A binder for this site on a putative bacterial acetyltransferase has to reconcile two kinds of chemistry. Aromatic and aliphatic side chains offer greasy surface to cover, but acidic groups and exposed backbone lie among them, and burying those without a hydrogen-bonding partner costs energy.

The target sequence is: MNSFISDISASEYQEVVDVWEPSVRATHDFLQEEDIAYFKPLILEHYLDAVQLKAWRDEKNKILGFSGVADGNLEMLFIHPDSRGKGIGKTLLEYSITYLNVTKVDVNEQNEQAVGFYLKQGFTQIGRSEKDPTGKPYPILHLQLNP

The starting design, a 71-residue minibinder, is: QSLRRYYFNPSDRVLVKIIRRFLRKYKDGELTLEEVFEEFLEFLDMAGFTPEGKEEQIKAFNREYEIMLRQ

Predicted structure:
């Protein structure tokens, strides 16, 4: 068990957003400042409260990555770009599978890097939706961890 | 035109939990059902739901309301 993984309190939600923001900027060249401004209140006020959050923290207790789980599904997995390549994502995923009973993840088909990550970890595609949950034409792959 | 792809997409599971938090405001007596529904519609607009996506979430809201009434 990785001793760097711990709970996140509501008082830390701004720090979580401060990990989320640079993570999405690093992976989404076309994301506008206007889009980020729209997402921040939604995350702070609605999305973080809807999942079980776990942080991967450094020795100074700073959050370098986090996961969010709901009902056996990995809903969030974000790593600060300055901390990528350290196995944080794999560690958080393995923790979620082992201790939070994660078996499923949904991922945008166009996010090839994330798709590759989950396939490498043993997930397989069990379905596909042509539209994301907001109704926009961004296909979602439904992945499940096979025994 | 391009609304940019949103790479944080709440799943239906997360959306149901959000709906339940809205409905709790009604159950707790903080807001009327009409006020809760209006706040929920504002959330859907801010989150960038299409008309079709909103229609599905309104159906989900009604289902959760019925569940709440049955306990």
């Amino acid at each position: 068990m990785n001793s760097f993984i711990s709970d996140i309190s509501a008082s830390e939600y701004q720090e979580v957003v401060d990990v989320w923001e640079p993570s999405v900027r690093a992976t989404h060249d076309f994301l506008q400042e206007e889009d980020i401004a729209y997402f921040k209140p939604l995350i702070l006020e609605h999305y973080l409260d809807a999942v079980q959050l776990k942080a991967w923290r450094d020795e100074k207790n700073k959050i370098l990555g986090f996961s969010g789980v709901a009902d056996g599904n990995l809903e969030m997995l974000f790593i600060h770009p300055d901390s990528r390549g350290k196995g944080i994502g794999k560690t958080l995923l393995e923790y979620s599978i082992t201790y939070l009973n994660v078996t499923k993840v949904d991922v945008n088909e166009q996010n090839e890097q994330a798709v590759g990550f989950y396939l490498k970890q043993g997930f397989t595609q069990i379905g596909r939706s042509e539209k994301d949950p907001t109704g926009k034409p961004y296909p979602i792959l439904h992945l499940q961890l096979n025994p | 035109q391009s609304l940019r792809r949103y790479y944080f997409n709440p799943s239906d599971r997360v959306l149901v939990k959000i709906i339940r938090r809205f409905l709790r405001k009604y159950k707790d007596g903080e807001l009327t059902l009409e006020e809760v529904f209006e706040e929920f519609l504002e959330f859907l607009d801010m989150a960038g739901f299409t008309p079709e996506g909103k229609e599905e979430q309104i159906k989900a809201f009604n289902r959760e309301y019925e569940i709440m009434l049955r306990q």

All structures here, and every gain or loss in binding, come from computation and have not been checked by experiment. Each trial modifies the running best, initially the starting design, and is compared with it.

Trial 1 makes L3F, Y7F, R13K and V14K. Binder L3 has no steady contact and Y7 only grazes the target, while V14 rests on target E75 and R13 forms salt bridges with target E75 and D106 and a hydrogen bond with N73. The predicted effect is negative. F3 reaches target F30 and K14 spreads toward Y47, but K13 merely touches N73. Losing arginine's polar network may outweigh the added packing.

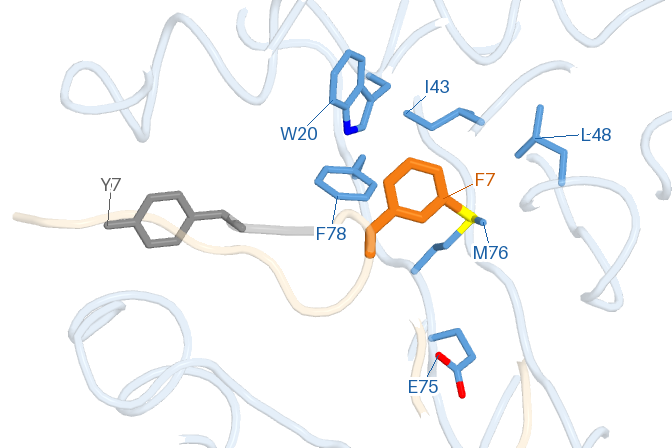
Y7F near target W20, M76 and F78, with the old binder overlaid on the new pose; old side chains are gray, new ones orange and target residues blue. In every panel, a dashed line is a polar contact in that particular model; the text counts only contacts that most of the models share.

Trial 2 makes F8L, where the binder's phenylalanine brushes target W20, F39 and Y47. The predicted effect is neutral. The binder shifts and L8 settles against target F39, apparently a fair substitute for the loosely held ring.

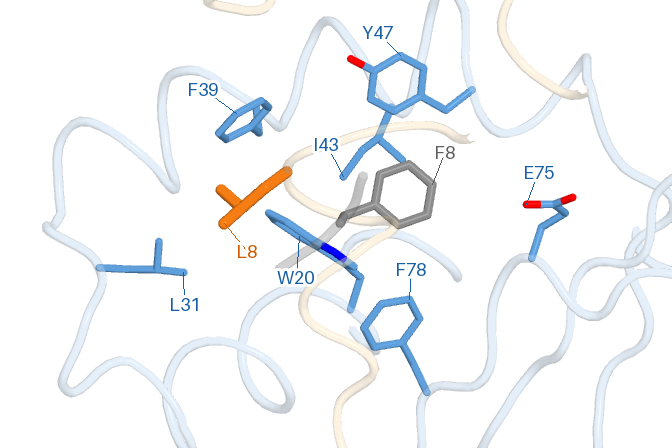
F8L with target W20, F39 and Y47.

Trial 3 replaces the same lightly engaged ring with isoleucine, F8I. Again the prediction is essentially unchanged. I8 also leans on target F39, suggesting that the branching of a greasy side chain matters little here.

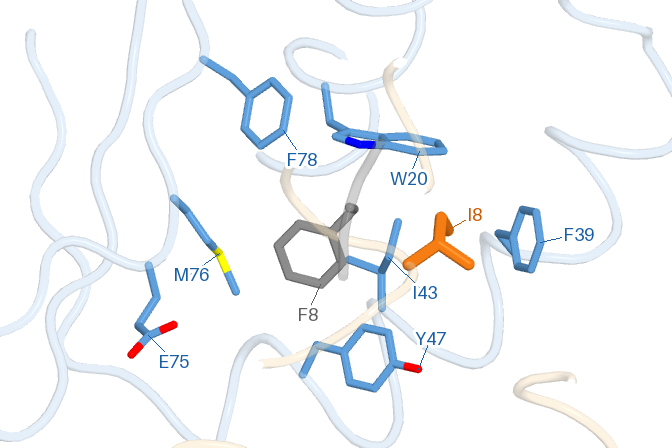
F8I with target W20, F39 and Y47.

Trial 4 combines F8M, D12I and F22Q. Binder F8 is loosely placed, D12 skims target P133, and F22 lies against target H46. Together they have a neutral predicted effect. In a shifted pose, M8 reaches target W20, F39, I43, M76 and F78, and I12 meets P133, but Q22 loses hold of H46. Gains and losses may cancel.

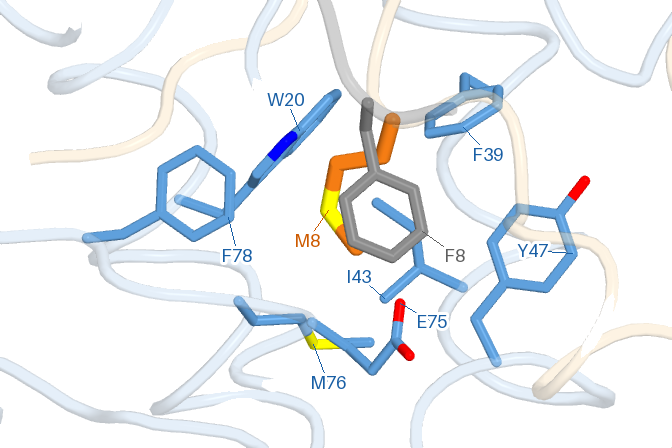
F8M among target W20, F39, I43, M76 and F78.

Trial 5 makes Y6F, R13Q and A47V. Binder Y6 hardly reaches target N108, R13 holds its polar network, and A47 touches target L42. The effect on predicted binding is negative. F6 finds target H28 and L31, and V47 stays on L42, but uncharged Q13 cannot form salt bridges, a plausible source of the loss.

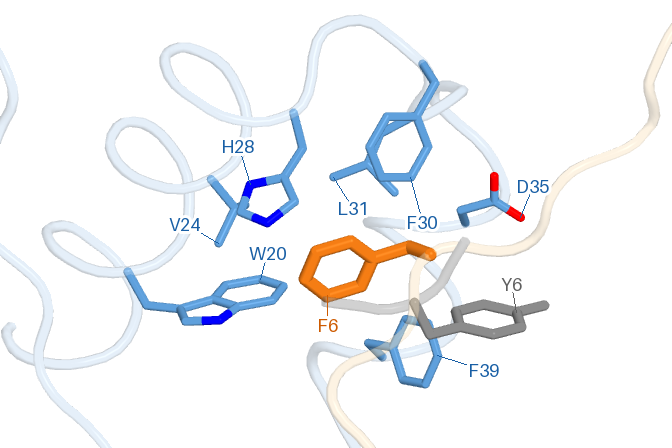
Y6F with target H28, L31 and F39.

Trial 6 brings Y7T, P10F and V14R. Binder Y7 makes only glancing contacts, P10 sits on target Y47, and V14 on target E75. Here the predicted effect is strongly negative. T7 touches target V24 and F78, F10 adds P133 and R14 adds A50, but the binder moves and R13 loses its salt bridges. The bulkier residues at 10 and 14 may push it out of register.

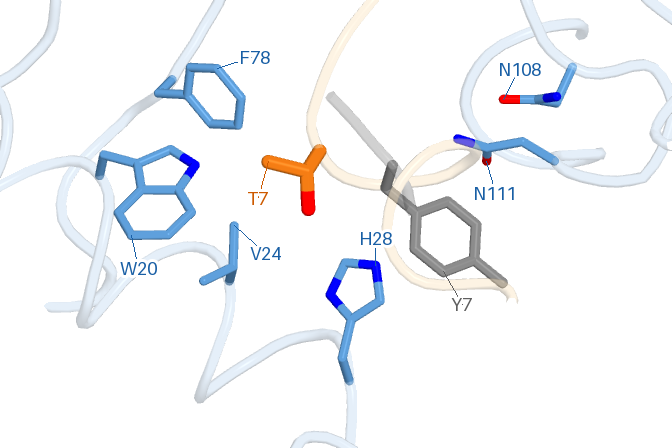
Y7T with target V24, H28 and F78.

Trial 7 repeats Y7T, P10F and V14R and adds R13S, removing the arginine that pairs with target E75 and D106. The result is again a strongly negative predicted effect. R14 now forms its own salt bridge with target E75, while S13 only touches D71 and the pose shifts. Supplying the charge from the neighboring position does not appear to rescue this combination.

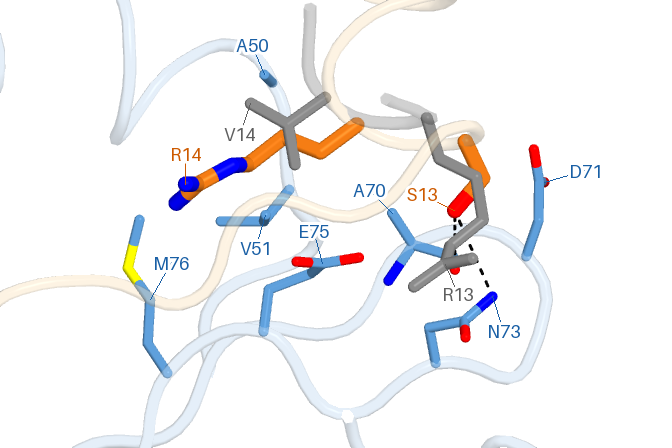
R13S and V14R with target A50, D71, N73 and E75.

Trial 8 makes Y6P, F8Y, D12Y and M46Q. Binder Y6, F8 and D12 are all marginal contacts, and M46 lies on target L42. The predicted effect is positive, and this design becomes the running best with all four changes. As the pose adjusts, Y8 nestles against target Y47 and M76 and hydrogen-bonds to E75. P6 meets target Y138, Q46 keeps L42 and adds a backbone hydrogen bond to Y38, and Y12 has no steady partner. Tyrosine seems suited to this mixed patch, offering a ring for the greasy part and a hydroxyl for the acid, though its share of the gain is not isolated.

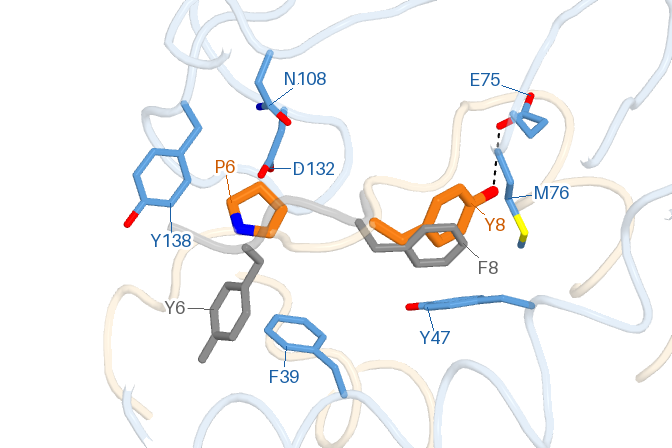
F8Y and Y6P with target Y47, E75, M76 and Y138.

Trial 9 makes G48E, F49L and E55A. Binder G48 hovers near target Y38, T134 and K136, F49 rests on T134, and E55 has no steady contact. This set has a negative predicted effect. E48 gains target Y38 and L49 keeps T134, while Q46 loses its backbone bond to Y38. The contacts do not identify which change is responsible.

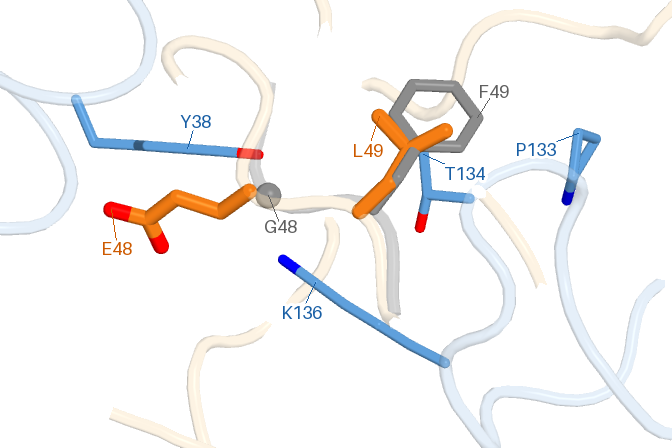
G48E and F49L with target Y38, T134 and K136.

Trial 10 makes Y7H, Y8E and L15M. In the running best, binder Y7 lies across target W20, V24, H28, L31, D35 and F39, Y8 bonds to target E75, and L15 grazes P133. The predicted effect is large and negative. The pose shifts, H7 and M15 are nearly or wholly disengaged, and E8 touches only target F39. Both tyrosines' packing is gone, and a carboxylate is probably unwelcome among aromatic rings and near another acid.

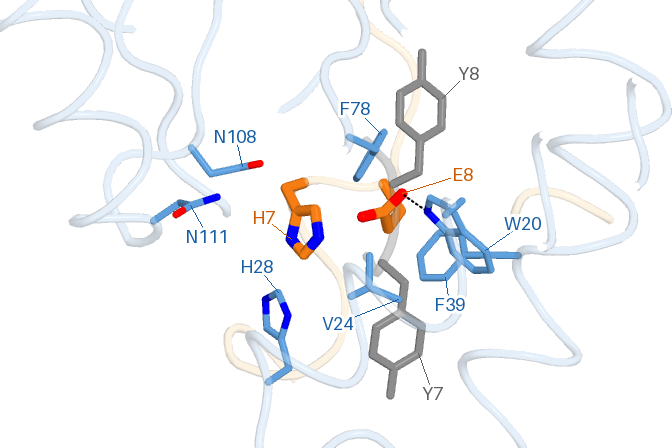
Y7H and Y8E with target W20, V24, H28 and F39, the old binder overlaid on the new pose.

Trial 11 introduces S2K, K17N and G53A. Binder S2 and G53 skim target K136 and T134, respectively, while K17 touches target A50 and A70 and pairs with D71. A positive effect is predicted, so all three enter the running best. K2 forms a salt bridge with target E34, N17 hydrogen-bonds to the backbone of A50, and A53 meets T134. Binder R4 and R5 also gain backbone bonds to target Y138. These additions may together repay the lost lysine pairing and some lost contacts at binder T50.

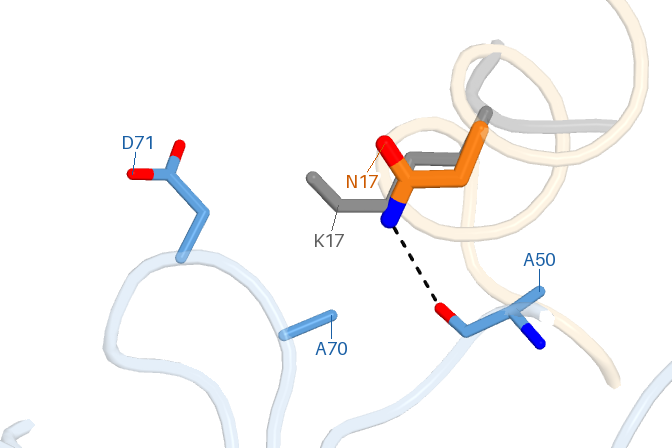
K17N with target A50, A70 and D71.

Trial 12 makes F43L alone, at a binder ring that spans target L42, H46 and Y47. Its predicted effect is negative. L43 retains only H46, and the binder's R4 and R5 lose their bonds to target Y138. Leucine is still hydrophobic, so the likely problem is its smaller reach across this helix face.

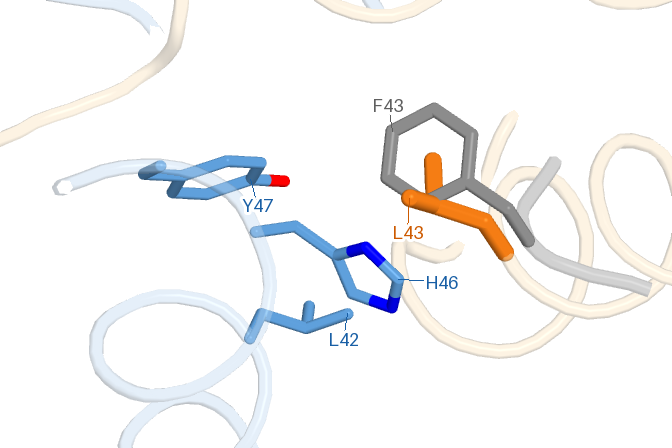
F43L with target L42, H46 and Y47.

Trial 13 makes Y8K, P10L and Q46F. Binder Y8 engages target Y47, E75 and M76, P10 also touches Y47, and Q46 contacts target L42 and Y38. The predicted effect is sharply negative. L10 and F46 preserve their predecessors' contacts, and F46 adds target P41, but the pose shifts and K8 scarcely reaches Y47. Despite its complementary charge, lysine does not pair with target E75, and the missing ring probably matters.

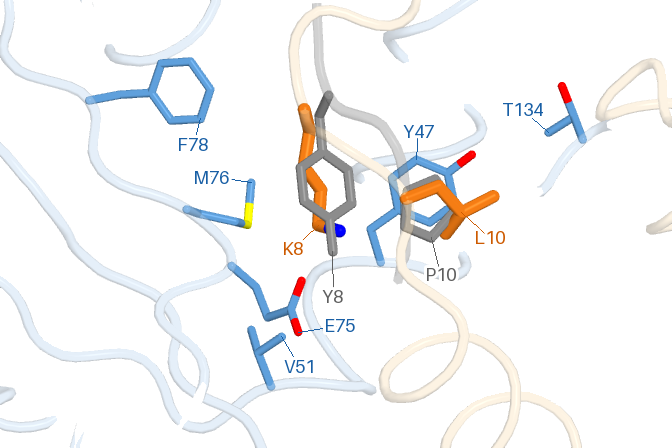
Y8K and P10L with target Y47, E75 and M76.

Trial 14 enlarges three side chains through L15F, F43W and A47Y. Binder L15 brushes target P133, F43 spans target L42, H46 and Y47, and A47 touches L42 and bonds through backbone to Y38. For this combination the predicted effect is strongly negative. F15 meets target P133 and W43 hydrogen-bonds to H46, but W43 loses the flanking residues, and the binder's new tyrosine adds no partners. The pose shifts and salt bridges from binder K2 and R4 disappear, consistent with too much bulk.

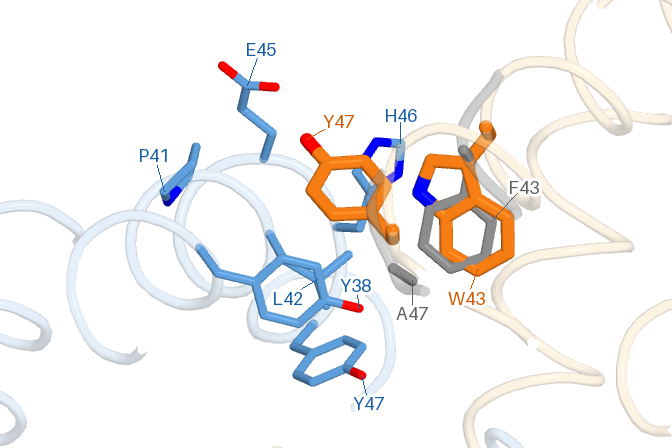
A47Y and F43W with target Y38, L42, H46 and Y47.

Trial 15 makes G48E by itself, where the binder's glycine now has a backbone hydrogen bond to target Y38. The predicted effect is positive, and the running best takes up the change. E48 lies against Y38, and both it and binder A47 form backbone bonds to target K136, although K2 loses its salt bridge. No new ion pair appears, so packing and loop positioning are the likelier explanation. The loss in trial 9 may therefore reflect the accompanying changes or the earlier background.

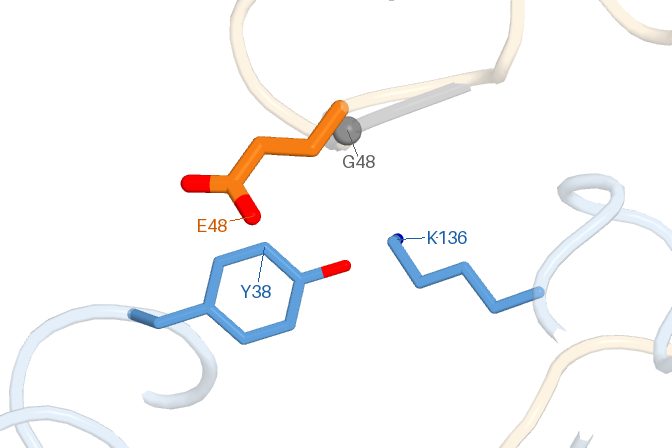
G48E with target Y38 and K136.

Trial 16 makes D28N, Q46E and E48G. Binder D28 has no steady contact, Q46 touches target L42, and E48 engages target Y38 and K136. The prediction shows a negative effect. N28 remains unengaged, the backbone bonds to target K136 vanish, and binder E46 sits close to target E45. Charge repulsion probably compounds the reversal of G48E.

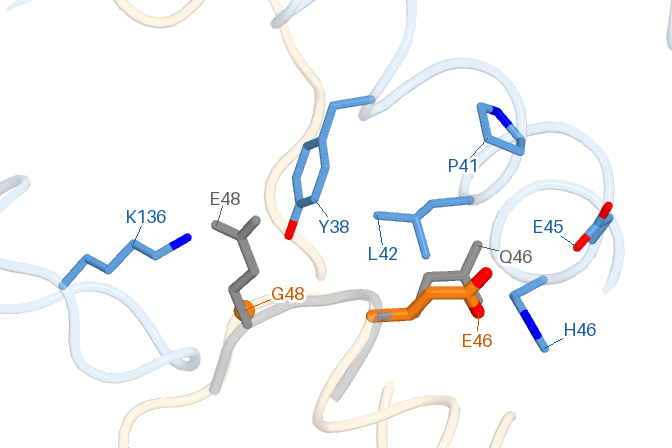
Q46E and E48G with target Y38, E45 and K136.

Trial 17 makes R4P, R5Y, Y8D and Q46L. Binder R4 rests on target F30, R5 is barely engaged, Y8 holds target Y47, E75 and M76, and Q46 touches L42. The predicted effect comes out negative. P4 moves to target H28, Y5 adds little and L46 keeps L42. D8 touches only target F39, and neighboring Y7 lets go of V24, H28 and L31, suggesting that Y8 also helps position the loop.

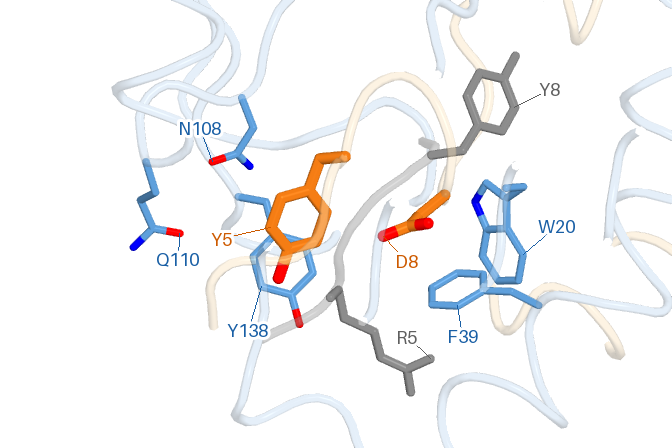
R5Y and Y8D with target W20, F39 and N108, the old binder overlaid on the new pose.

Trial 18 makes P6E, N9Y and T50S. Binder P6 lies on target F39, N9 hydrogen-bonds to target D132, and T50 bonds backbone to backbone with T134. These changes carry a negative predicted effect. S50 preserves its bond, but E6 leaves target F39, Y9 trades D132 for contact with I140, and binder S11 loses its backbone bond to target E75. The damage thus seems to lie in the N-terminal loop.

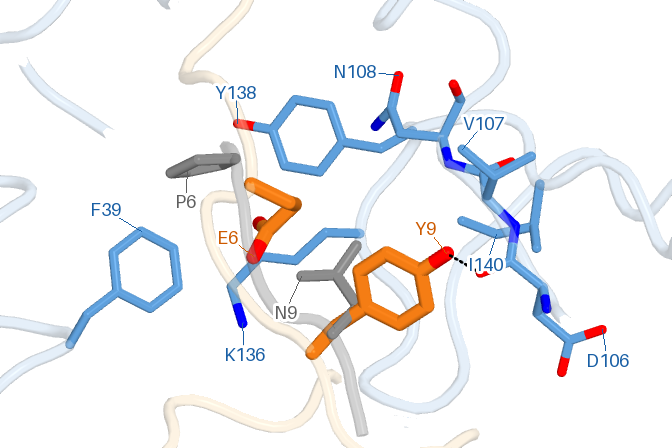
P6E and N9Y with target F39, D106 and I140.

Trial 19 makes P6R, P10A, E48G and F49M. Binder P6 touches target F39, P10 touches Y47, E48 holds Y38 and K136, and F49 rests on T134. The predicted effect is heavily negative. A10 and M49 keep their partners, but R6 and G48 make only faint contact, and binder Y8 and S11 each lose a hydrogen bond to target E75. Removing both prolines may loosen the loop that presents those groups.

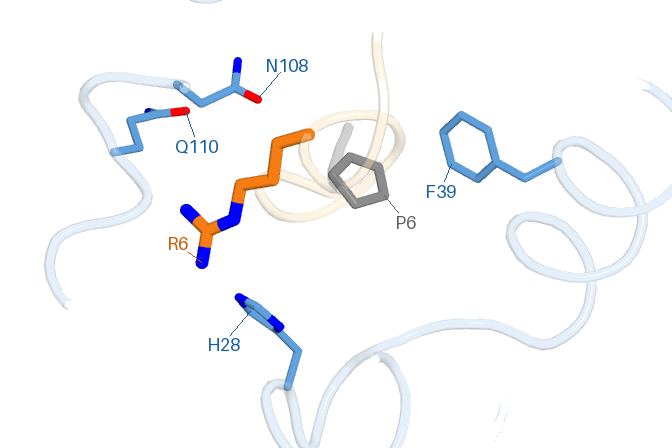
P6R with target H28, F39 and N108.

The overall best is the design from trial 15, carrying S2K, Y6P, F8Y, D12Y, K17N, M46Q, G48E and G53A. It is predicted to bind far better than the starting design, with a confidently modelled interface.

Its sequence is: QKLRRPYYNPSYRVLVNIIRRFLRKYKDGELTLEEVFEEFLEFLDQAEFTPEAKEEQIKAFNREYEIMLRQ

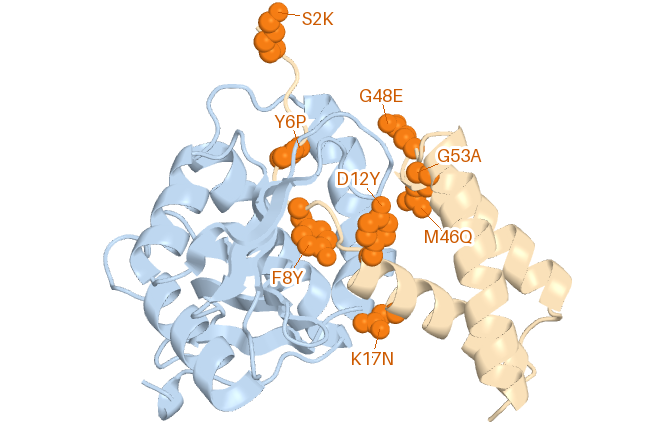
The final complex, with the target pale blue, the binder pale orange and side chains that differ from the start as orange spheres.

The predictions favor a binder whose N-terminal loop combines aromatic packing with well-placed hydrogen bonds. Binder Y7 covers target V24, H28 and L31, while Y8 lies on Y47 and M76 and joins S11 in bonding to E75. Prolines at binder positions 6 and 10 touch target F39 and Y47, and N9 supplies an amide for target D132. On the first helix, binder N17 meets the backbone of target A50 and R21 pairs with D49. Designs that replace binder R13 all fare worse, although its original salt bridges are absent from the final model.

Further along, the predictions favor phenylalanine at binder position 43, spanning target L42, H46 and Y47, a small residue at 47, and glutamate over glycine at 48, beside target Y38 and K136. They argue against charged residues at binder positions 6 and 8, an acid at 46 near target E45, and extra bulk at 10, 14, 43 or 47. Most of these preferences come from grouped changes, and only F43L and G48E show a gain or loss on their own.